User: The target is an Hpt domain-containing protein from Lachnospiraceae: MDFLEAMQKIVPDVNRTLCRFSGNQKLWERFVKKFGDDPSYSDLGKAVEENDEEGIERMAHTLKGVAANMGFDPLSEACAKLVSAVRSKKTEEYAEDWTVIQEQHGKIMDVIKDL

The starting antibody Fv is: VH: QVQLPESGPRLVKPSETLSLTCSVSGESISKGLKYNTWIRQHPGKGLEWIGNIFGKTTTNYSPSLKTRLTISIDTSKNQFYLRLNSATAADTAVYYCARVGYGRDREGGHTTLKAVWGQGTTVTVSS VL: DIVMTQSPLSLPVTPGEPASISCRSSQSLLYSNVVPFLDWYLQKPGQSPQLLIYLASNRASGVPDRFSGSGSGTYFTLKISRVEAEDVGVYYCMQRRSSSRTFGQGTKVEIK

Where do they meet?

Model: On a mostly helical, acidic surface. All structures and binding changes here are computed, not measured. Numbering is sequential along each chain; binder residues are marked heavy or light, and the others are the target's. Heavy L33 rests against V48, N51, Y94 and A95, heavy Y35 hydrogen-bonds to T91 and the E92 backbone, and light Y31 hydrogen-bonds to D97. Both chains contact E96.

User: What do heavy F54->L, H110->R and T111->P with light S32->R do to complex formation?

Model: It is predicted to be favoured, and this mutant becomes the parent sequence. Heavy R110 forms a new salt bridge with D110, and heavy P111 reaches Q102. Light R32 trades a hydrogen bond to K81 for salt bridges with E93 and D97, despite K81's nearby positive charge. Heavy L54 keeps T91 but exchanges N51 and Y94 for E92. The arginines plausibly suit the acidic surface, though the pose shifts and no swap is isolated.

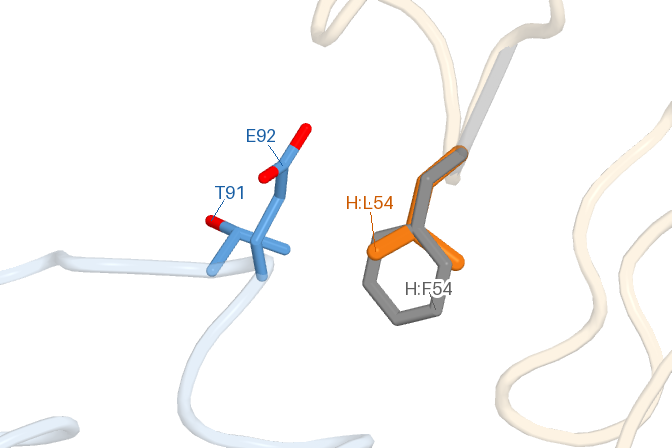
Heavy F54->L near target T91 and E92, with the old binder laid onto the new pose, the old side chain gray, the new orange and target residues blue. Only one of the repeated predictions is pictured each time, with dashes for its possible hydrogen bonds; some don't hold up in repeat predictions, and the text doesn't count them.

User: Does it bind better with heavy Y35->W and L54->E plus light Y31->F and F37->W?

Model: No, the prediction is far worse. The mutant has no reliable pose, so its contacts are unknown. The swaps remove the hydroxyls through which heavy Y35 bonds to E96 and light Y31 to D97, put an acid where heavy L54 touches E92, and enlarge a ring beside E96 and T99. Any could contribute.

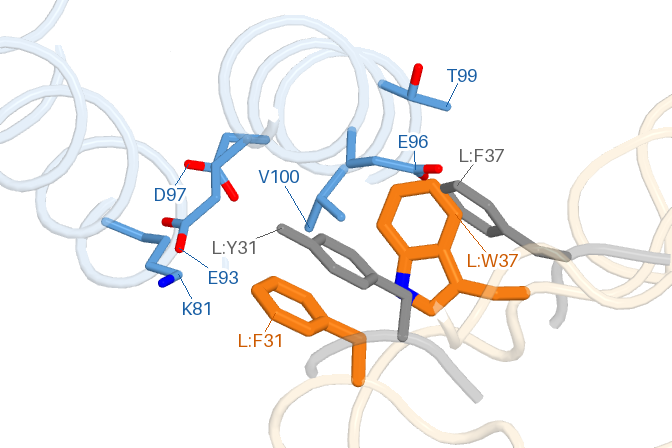
Light Y31->F and F37->W, with target residues including E96, D97 and T99.

User: How does heavy G55->L affect binding?

Model: Positively, as predicted, and the swap is kept. Glycine makes no lasting contact, whereas leucine lies against N51, probably filling unused space by that target loop. Elsewhere, heavy T58 gains a hydrogen bond to T91 while heavy N60 loses one to E92.

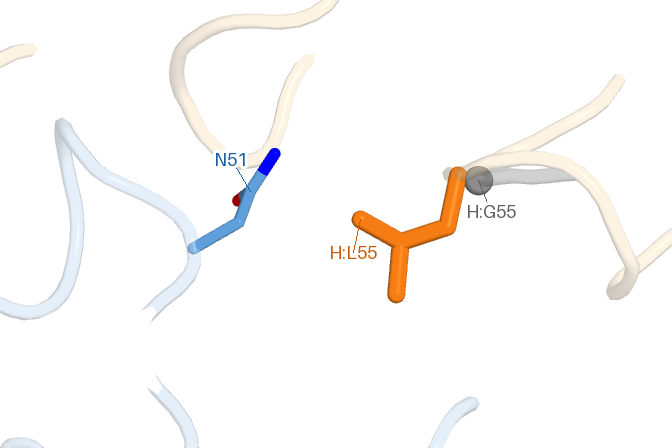
Heavy G55->L beside target N51.

User: Predict the outcome of light R101->Y on complex formation.

Model: It is predicted to be disfavoured, so the parent sequence stays. Arginine forms a salt bridge with E96, which tyrosine only grazes. Losing the charge pair is the likely cost.

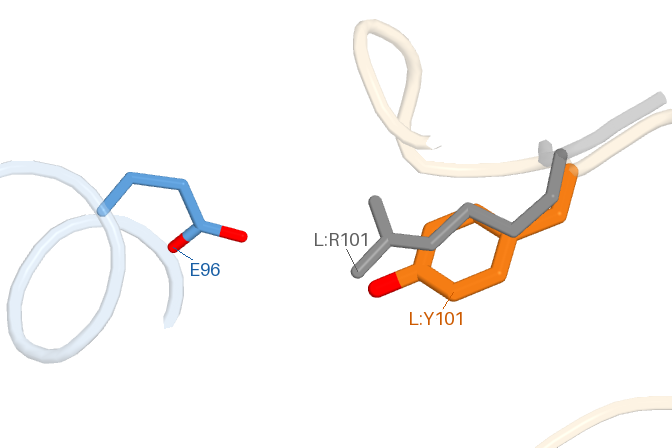
Light R101->Y beside target E96.

User: Is binding better with heavy A115->D and light N58->Y?

Model: Yes, better in the prediction, and both carry forward. Light N58 hardly reaches E103, while the longer tyrosine leans on it and hydrogen-bonds to it. Heavy position 115 has no persistent target contact either way, making the tyrosine the likelier contributor, though the two are not separated.

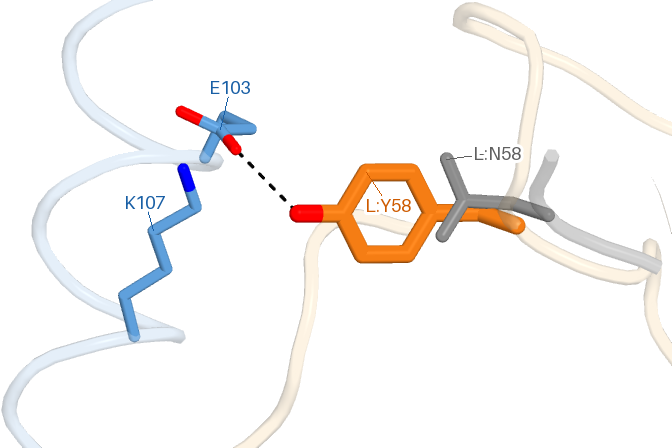
Light N58->Y with target E103 and K107.

User: What's the effect of heavy R104->L with light Y31->L and R101->M?

Model: Negative, by a large predicted margin, and none is kept. Light L31 still touches E96 and V100 but loses the D97 hydrogen bond, and light M101 gives up the E96 salt bridge. Heavy position 104 moves from G45 and K46 to Y41 and W98. Depriving the target's acids of polar partners probably outweighs that new packing.

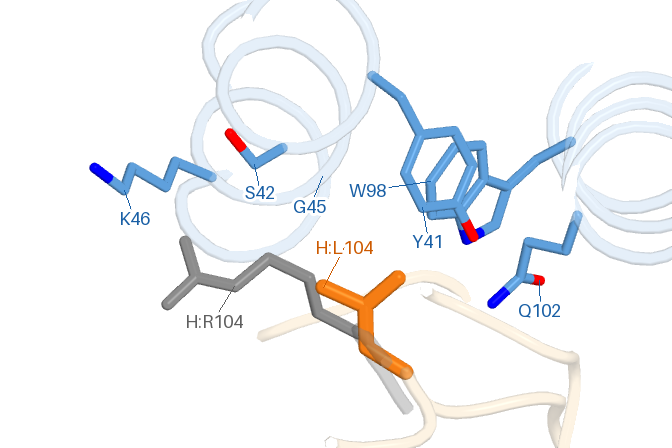
Heavy R104->L, with target residues including Y41, G45, K46 and W98.

User: How does complex formation fare with heavy L33->M and Y35->F plus light Y31->F and L55->D?

Model: It is predicted to be strongly disfavoured, so the mutant is dropped. With no dependable pose, only the old contacts offer clues. The phenylalanines cannot make the tyrosines' hydrogen bonds to E96 and D97, aspartate may repel E103 where light L55 sits, and methionine reshapes the side chain facing V48, Y94 and A95.

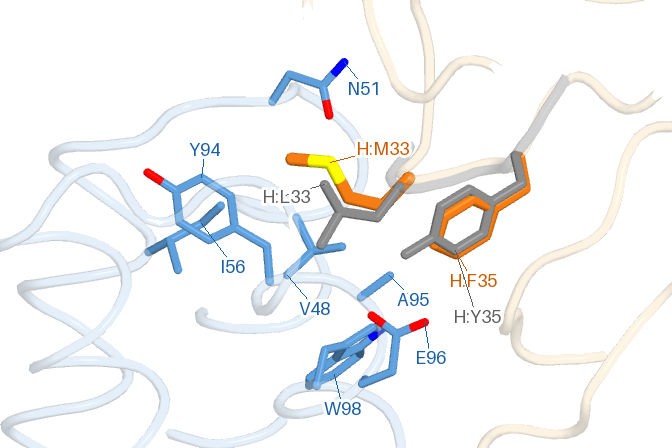
Heavy L33->M and Y35->F laid onto the earlier pose, near target V48, Y94, A95 and E96.

User: Do heavy L33->T and R110->H with light V34->T improve binding?

Model: No, computed binding is much worse, and the parent sequence stands. Heavy T33 keeps V48 and A95 but loses Y94, and light T34 keeps V100 but loses Q104. Heavy H110 touches G106 and offers D110 a hydrogen bond in place of a salt bridge. Thinner hydrophobic packing and weaker charge pairing may both matter.

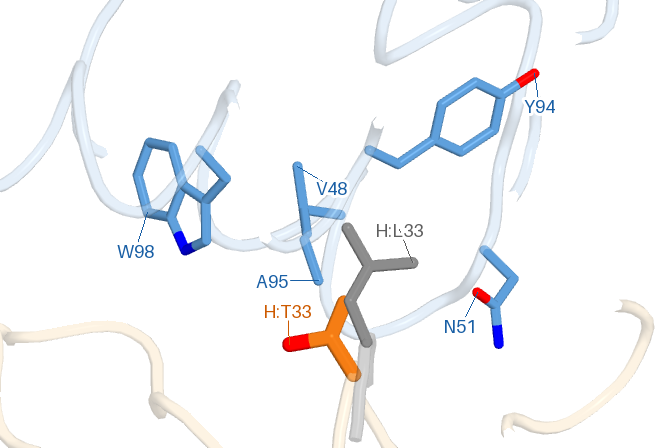
Heavy L33->T near target V48, Y94 and A95.

User: And the effect of heavy G32->Y?

Model: Neutral. Predicted binding is about the same, and glycine stays. The hydrogen bond with E49 runs between backbones and survives the swap. Tyrosine adds contact with E49, but the backbone bond to N51 goes, as does heavy G103's bond to Q102, so gains and losses may cancel.

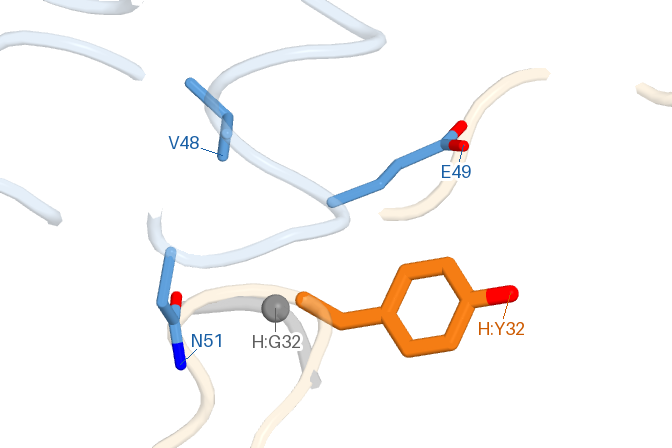
Heavy G32->Y with target V48, E49 and N51.

User: Predict what heavy L33->K does to complex formation.

Model: It is expected to be disfavoured, so leucine remains. Lysine keeps V48 and hydrogen-bonds to N51, but leaves Y94 and A95, while heavy L55 loses N51 and T91. This largely nonpolar patch seems to suit leucine better than a charged side chain.

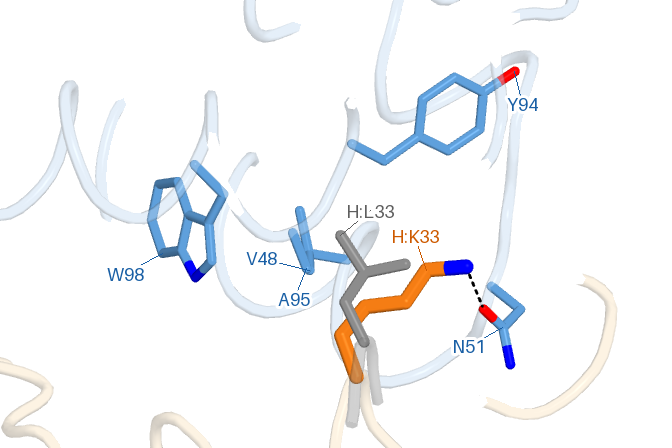
Heavy L33->K near target V48, N51, Y94 and A95.

User: Does the antibody bind better with heavy Y35->R plus light V35->Y and L55->N?

Model: No, far worse as modelled, and none is retained. In the parent sequence, heavy Y35 lies against A95 and bonds to E96, light V35 touches E103, and light L55 meets T99 and E103. Arginine might seem a natural partner for E96, but the mutant cannot be placed with confidence, so contacts do not explain the result.

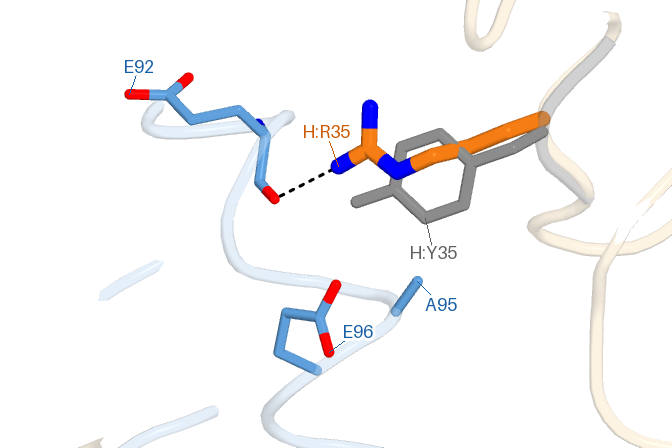
Heavy Y35->R with target E92, A95 and E96.

User: What's the effect of light V34->Q and F37->K?

Model: Negative, strongly so in the prediction, and both are discarded. Light Q34 loses valine's contacts with V100 and Q104. Light K37 gains a salt bridge with E96 but gives up T99 and V100. An extra charge pair apparently cannot replace the packing around V100.

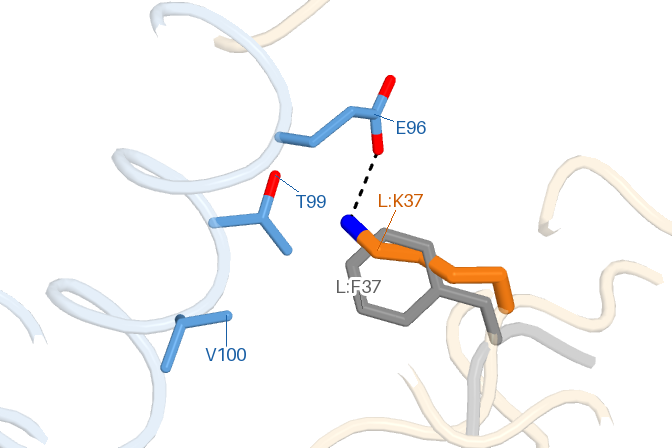
Light F37->K with target E96, T99 and V100.

User: What happens to complex formation with heavy R106->K and G108->T plus light F37->L?

Model: It is predicted to be favoured, and all three join the parent sequence. Neither heavy position holds a target contact before or after, and light L37 keeps E96 while losing T99 and V100. Nearby, heavy Y102 takes over hydrogen bonding to E96 from heavy Y35, which turns to the E92 backbone. That rearrangement may help, but the contacts give no clear cause.

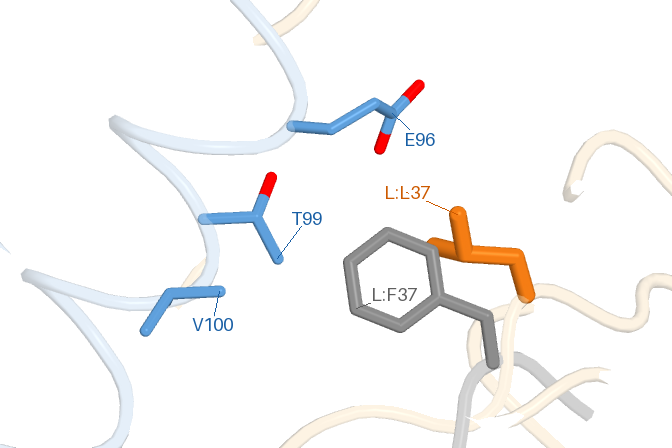
Light F37->L with target E96, T99 and V100.

User: Is the target bound better with light Y31->D?

Model: No, predicted binding is far worse, and tyrosine stays. It lies against E96, D97 and V100 and hydrogen-bonds to D97, whereas the mutant yields no trustworthy pose. Aspartate removes the ring and probably repels those acids.

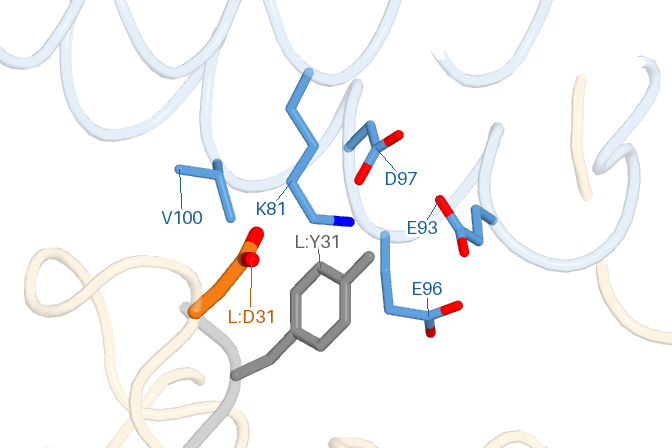
Light Y31->D near target E93, E96, D97 and V100.

User: What's the effect of light Y58->H and R96->K?

Model: Negative, by prediction, so neither is adopted. Light H58 keeps the hydrogen bond to E103 but loses tyrosine's packing there. Light K96 only brushes E96, where arginine forms a salt bridge. Even these conservative swaps seem to sacrifice useful reach.

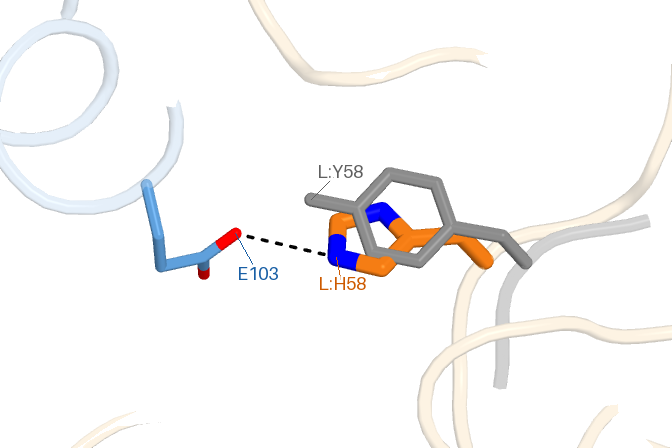
Light Y58->H beside target E103.

User: Which design comes out best overall?

Model: The one carrying heavy F54->L, G55->L, R106->K, G108->T, H110->R and T111->P with light S32->R, F37->L and N58->Y. It has a confidently modelled interface and is predicted to bind far better than the start: VH: QVQLPESGPRLVKPSETLSLTCSVSGESISKGLKYNTWIRQHPGKGLEWIGNILLKTTTNYSPSLKTRLTISIDTSKNQFYLRLNSATAADTAVYYCARVGYGRDKETGRPTLKDVWGQGTTVTVSS VL: DIVMTQSPLSLPVTPGEPASISCRSSQSLLYRNVVPLLDWYLQKPGQSPQLLIYLASYRASGVPDRFSGSGSGTYFTLKISRVEAEDVGVYYCMQRRSSSRTFGQGTKVEIK

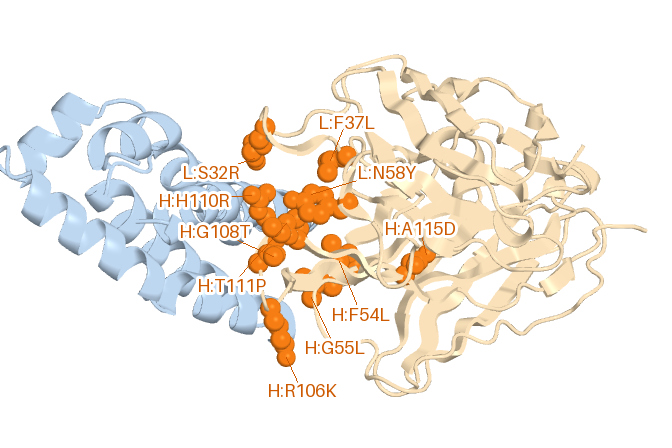
The whole final complex, with the target pale blue, the binder pale orange and side chains that differ from the start as orange spheres.

User: What does this target want from a binder?

Model: The predictions favour arginines and tyrosines facing its acids: heavy R110 at E103 and D110, light R32 at E93 and D97, light Y31 at D97, and light Y58 at E103. Around E96 they favour keeping light R96 and R101, although only light R96 forms that salt bridge in the final model. They also favour nonpolar packing, with heavy L33 on V48, Y94 and A95, heavy L55 by N51, and light V34 on V100. Single swaps support heavy L33 and L55 and light Y31 and R101; the rest is inferred from combinations.

They argue against an acid at light 31, polar replacements for heavy L33 or light V34, and stripping E96 and D97 of polar partners. Heavy Y35 looks safest left alone, though it is only ever replaced alongside other swaps.